# Reading a Minibinder Interface, Mutation by Mutation

The target is a plasmid stabilization protein from Roseateles.

Target sequence: MKVCLHVEAQSDLLSIRKYIAARNQRRASSFVRELLDKIEGLAQMGDSFPVIARYARSGLRRRIHGNYQIIYRVFEEENTVDVLYVLHTSRDNVAFLAAWE

Starting minibinder sequence: NKPLTPEEKKAEKEALAELRAIKKEAKKELKKAKSVKEGIKIVKKHMKKAEKVLEKYEAKGKELGGNLSFAGSLKRIESNVLMALMKNLRQIPQ

Nothing here has been measured: every structure and every effect on binding is a computed prediction.

## 1. V43W

How does the binder variant V43W compare with its parent, the starting sequence, in predicted affinity? It falls far short. V43, in binder helix 2, only grazes target L36, and with tryptophan there, no reliable complex is predicted. A light contact need not mean spare room, and the bulky indole probably does not fit. V43 stays.

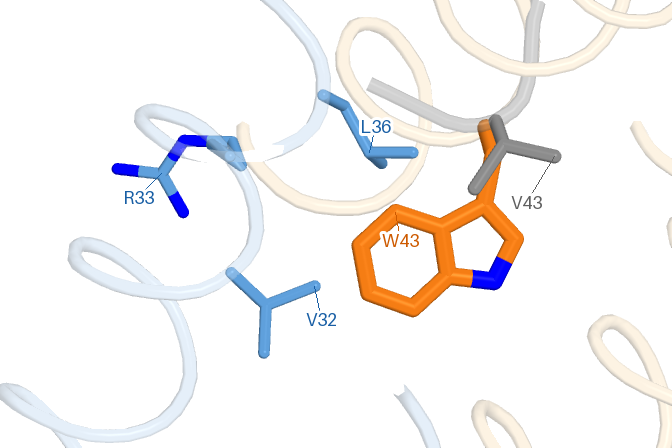
V43W overlaid on the parent's pose, with the old side chain gray, the new one orange, and target V32, R33 and L36 blue. These views use one predicted model apiece and draw its polar contacts as dashes; some don't hold up in repeat predictions, and the text doesn't count them.

## 2. M83L and M86E

Do M83L and M86E together help, hurt or make no difference? They hurt predicted binding badly. In binder helix 3, M83 rests on target L14, while M86 lies against target L13, L14, R17 and V32. The variant cannot be placed with confidence. Burying a carboxylate in that largely nonpolar patch could be costly, but the pair does not isolate either mutation. Both are dropped.

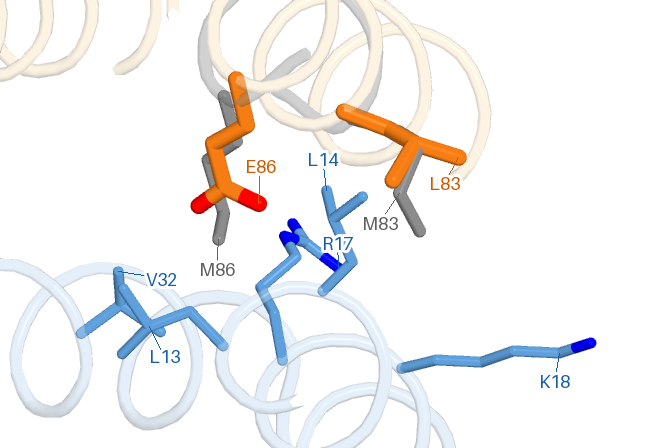
M83L and M86E overlaid on the parent's pose, with target L13, L14, R17, K18 and V32.

## 3. Q94Y

Does Q94Y outperform the parent sequence? No, it is predicted to bind far worse. Q94, in the binder's terminal loop, touches target C4 and L5 and hydrogen-bonds to the L5 backbone. Tyrosine yields no dependable pose, suggesting that a slim amide suits this target strand better than an aromatic ring. Q94 remains.

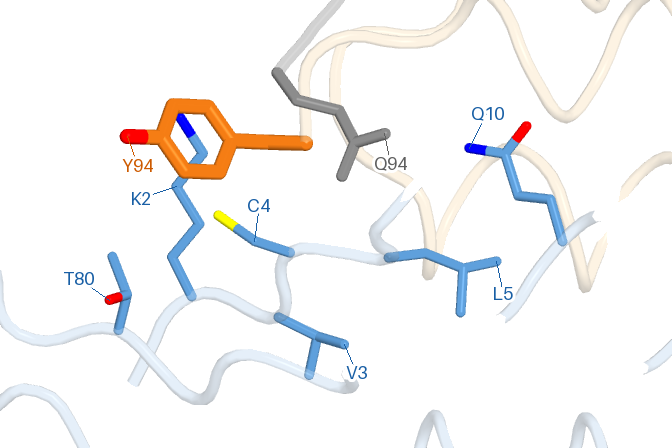
Q94Y overlaid on the parent's pose, with target K2, V3, C4, L5, Q10 and T80.

## 4. V36F

Is V36F enhancing, neutral or detrimental for predicted affinity? Strongly enhancing. Valine at this helix 2 position reaches only target V3, whereas phenylalanine also reaches target L5, I39 and E40. The ring appears to fill a mostly hydrophobic space between the target's strand and helix.

Other contacts shift too: binder M47 meets target V32, and binder E78 gains a salt bridge to target R17, while the bridges from binder K44 to target E40 and binder E58 to target R26 disappear. This variant becomes the parent sequence.

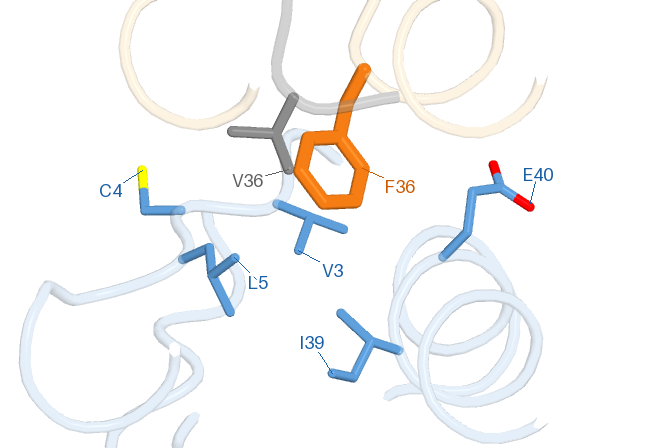
V36F with target V3, C4, L5, I39 and E40.

## 5. K37I

Where does K37I stand relative to the parent sequence? Far behind in predicted binding. K37, in binder helix 2, lies against target E40, and isoleucine keeps that contact while adding target V3. However, neighboring binder F36 loses target I39 and E40. Unsettling the ring may outweigh the gains, which include a restored salt bridge from binder K44 to target E40. We keep K37.

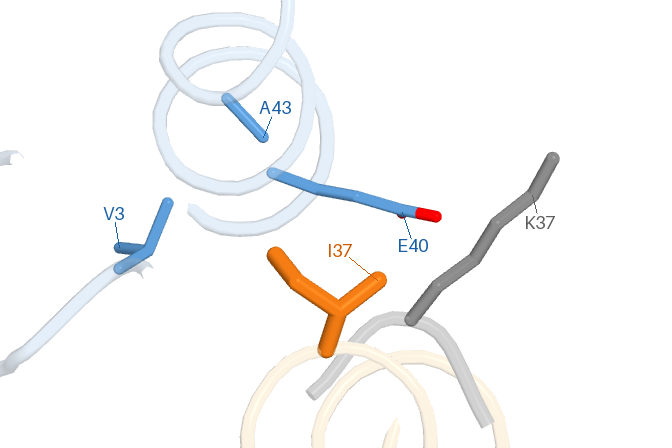
K37I with target V3, E40 and A43.

## 6. E78N

Does E78N raise, lower or preserve binding? It lowers predicted binding sharply. From binder helix 3, E78 forms a salt bridge with target R17 and a hydrogen bond with target Q25. Asparagine is shorter and uncharged, so it probably cannot do the same work, and no convincing complex emerges. E78 stays.

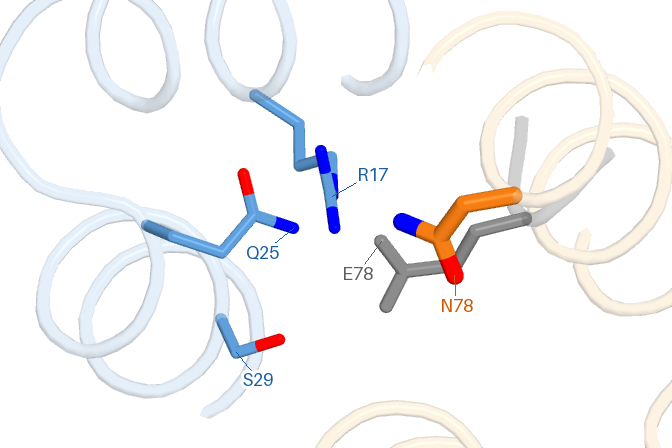
E78N overlaid on the parent's pose, with target R17, Q25 and S29.

## 7. M86N

How does M86N compare with the parent sequence? Its predicted affinity falls far short. Binder M86 now sits against target Q10 and L36. With asparagine, the binder adopts a different pose, in which N86 hydrogen-bonds to target Y85 and the backbone of target F96, also leaning on that residue. The original site seems to need methionine's long nonpolar chain, and hydrogen bonds elsewhere do not compensate. M86 is retained.

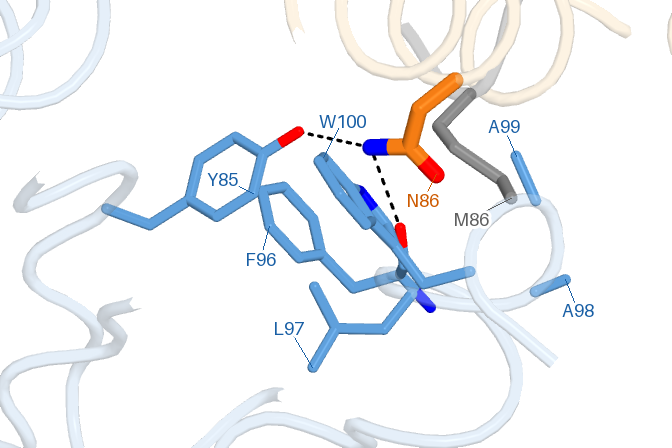
M86N with the parent binder overlaid on the variant's pose, beside target Y85, F96, L97, A98, A99 and W100.

## 8. K48L

How would you rate K48L: helpful, harmful or neutral? It is predicted to be about neutral. K48, in binder helix 2, lies along target R33, while leucine makes no lasting contact with the target. The lysine's contact apparently contributes little, perhaps because it brings like charges together. The parent sequence is unchanged.

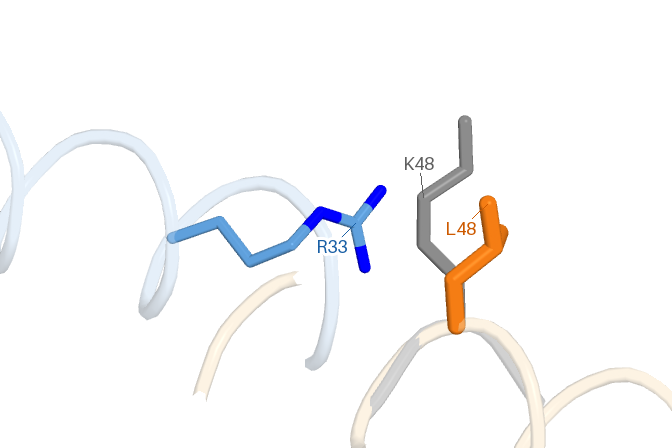
K48L with target R33.

## 9. F36Y

Does F36Y outperform the parent sequence? No, it underperforms by a wide predicted margin. Binder F36 nestles among target V3, L5, I39 and E40, but the tyrosine variant has no trustworthy pose. The only addition is a hydroxyl, which may be crowded or buried without a hydrogen-bond partner. An aromatic ring alone does not seem sufficient, and F36 stays.

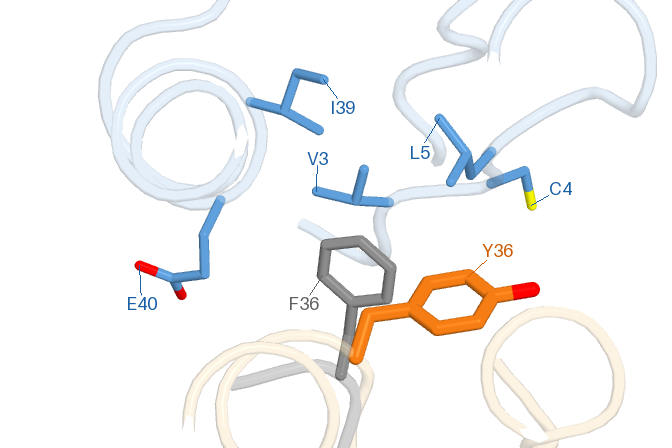
F36Y overlaid on the parent's pose, with target V3, C4, L5, I39 and E40.

## 10. S79Q

How should we classify S79Q: enhancing, neutral or detrimental? It enhances predicted affinity. S79, in binder helix 3, has no consistent partner on the target, whereas glutamine hydrogen-bonds to the backbone of target L14. Its extra length probably carries a polar group across a gap that serine cannot span. S79Q joins V36F in the parent sequence.

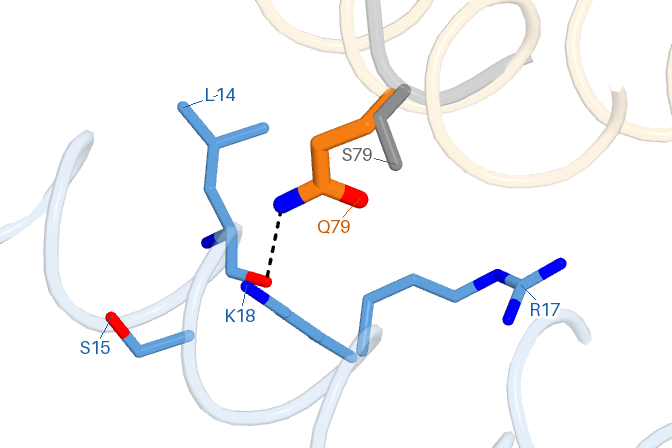
S79Q with target L14, S15, R17 and K18.

## 11. S73A and K75N

Where does the variant with S73A and K75N stand? Ahead of the parent sequence in predicted binding. Both positions lie in binder helix 3, and neither serine nor alanine at 73 steadily engages the target. K75 only brushes target A21 and Q25, while N75 hydrogen-bonds to target R17, including through its own backbone. Binder Q79 also gains a hydrogen bond to that arginine, and binder L82 reaches target V32, though binder R90 loses packing against target L5 and H6.

Replacing a positive charge near the arginine with an amide may help, and alanine may steady the helix, but their contributions cannot be separated. Both are carried forward.

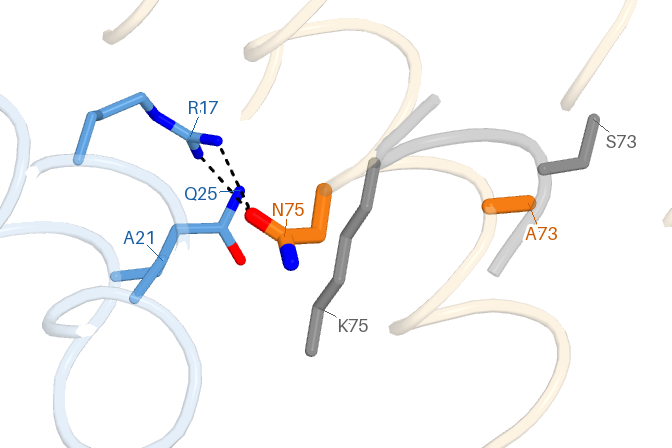
S73A and K75N with target R17, A21 and Q25.

## 12. N88P

Does N88P raise, lower or preserve binding? It roughly preserves predicted binding. Neither residue at this position, late in binder helix 3, holds a target contact, although nearby binder R90 regains packing against target L5. Proline usually disrupts helices, and the contacts do not explain why it is tolerated here. The parent sequence keeps N88.

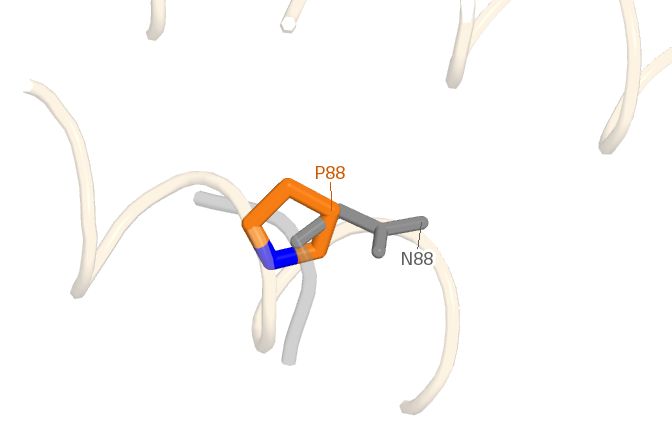
N88P, with no target residue near enough to draw.

## 13. I40F and L82V

How does the variant with I40F and L82V compare with the parent sequence? It falls far short in predicted affinity. In binder helix 2, I40 touches target L36 and E40, and phenylalanine adds target V3 and I39. Meanwhile, binder F36 loses target I39 and E40, and binder K37 loses target E40. In helix 3, shortening L82 to valine keeps target L14 and R17 but gives up target V32.

The rings may compete for one space, the valine may leave a gap, or both. Neither mutation is kept.

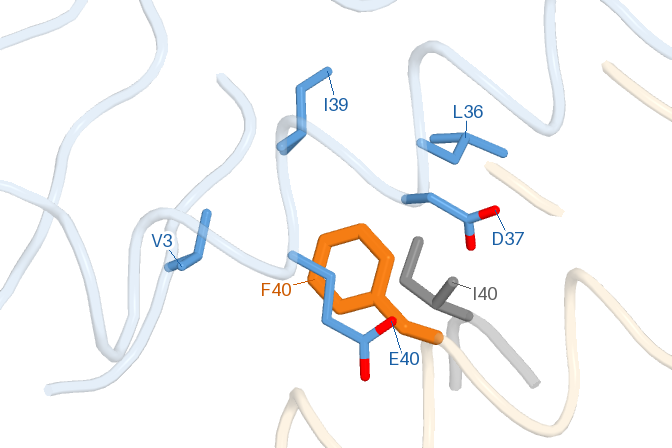
I40F with target V3, L36, D37, I39 and E40.

## 14. E51D and M83E

Are E51D and M83E together helpful, harmful or neutral? About neutral for predicted binding. In binder helix 2, aspartate retains E51's salt bridge to target R33 and adds a hydrogen bond to target S29. In helix 3, glutamate rests on target L14 as M83 does, perhaps using its methylene groups while its charge stays exposed. Both roles appear preserved, though opposing effects could cancel. The parent sequence stands.

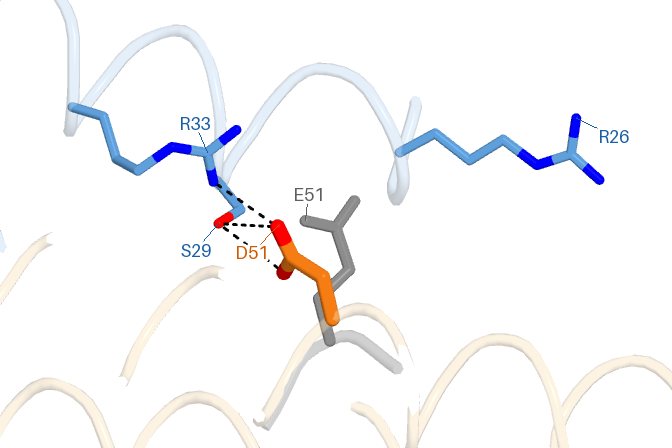
E51D with target R26, S29 and R33.

## 15. K44M and R90L

Does the variant with K44M and R90L outperform the parent sequence? No, its predicted binding is far weaker. K44, in binder helix 2, lies against target R33 and forms a salt bridge with target D37. R90, in binder helix 3, touches target V7 and hydrogen-bonds to target Q10 and the L5 backbone. Nonpolar side chains cannot supply those polar bonds, which may be why no reliable pose appears. Either mutation could be responsible, and both are dropped.

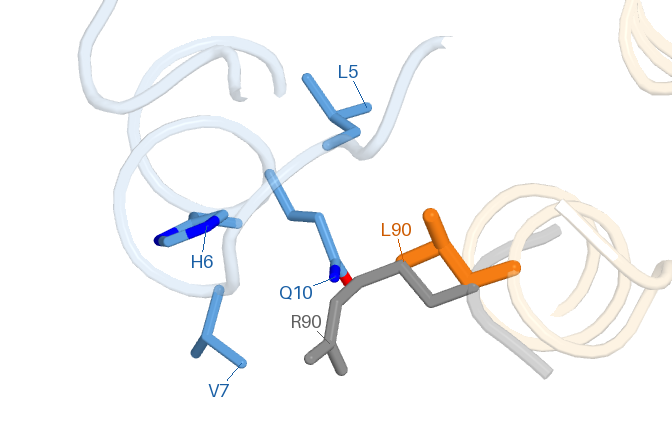
R90L with target L5, H6, V7 and Q10.

## 16. Q79E

Is Q79E enhancing, neutral or detrimental? Strongly detrimental to predicted affinity. Binder Q79 hydrogen-bonds to target R17 and the backbone of target L14, whereas glutamate merely skims target R17 and K18. An acid might seem suited to those basic neighbors, but a carboxylate cannot donate a hydrogen bond to a backbone carbonyl. Together with serine's result, this suggests that the position needs both reach and a donor. Q79 stays.

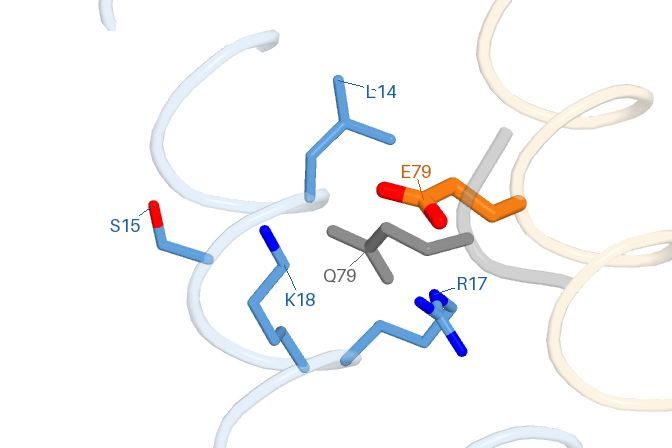
Q79E with target L14, S15, R17 and K18.

## What does this target want from a binder?

The best design carries V36F, S73A, K75N and S79Q. It is predicted to bind far better than the starting sequence, with a confidently modelled interface.

Final sequence: NKPLTPEEKKAEKEALAELRAIKKEAKKELKKAKSFKEGIKIVKKHMKKAEKVLEKYEAKGKELGGNLSFAGALNRIEQNVLMALMKNLRQIPQ

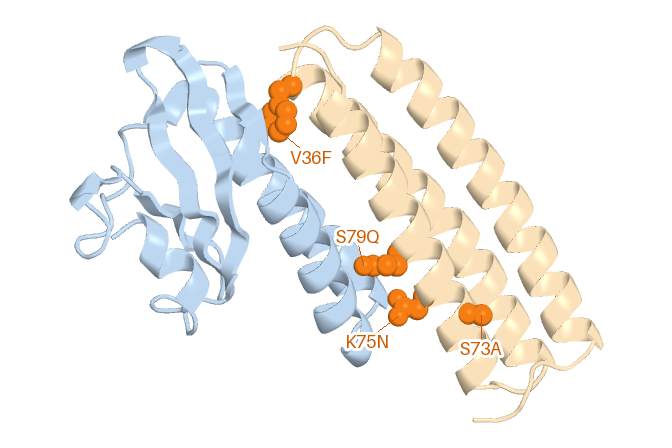
The final complex, with the target pale blue, the binder pale orange, and side chains that differ from the start as orange spheres.

The predictions favor closely fitted nonpolar side chains: phenylalanine at binder position 36, between the target's strand and helix, and methionine at 86. Binder I40 and L82 appear to support them, though these are only changed together.

Around this core, they favor specific polar partners: glutamate at binder position 78 for target R17 and Q25, glutamine at 79 for the target's L14 backbone, and glutamine at 94 for its strand. Paired mutations also support binder N75 with A73, and K44 with R90. Binder positions 48 and 88, and 51 and 83 as a pair, tolerate the substitutions tried.

On the binder, the predictions argue against a ring hydroxyl at 36, tryptophan at 43, isoleucine at 37, asparagine at 78 or 86, glutamate at 79 and tyrosine at 94. They also caution against gaining contacts beside binder F36 at the expense of that ring's own fit.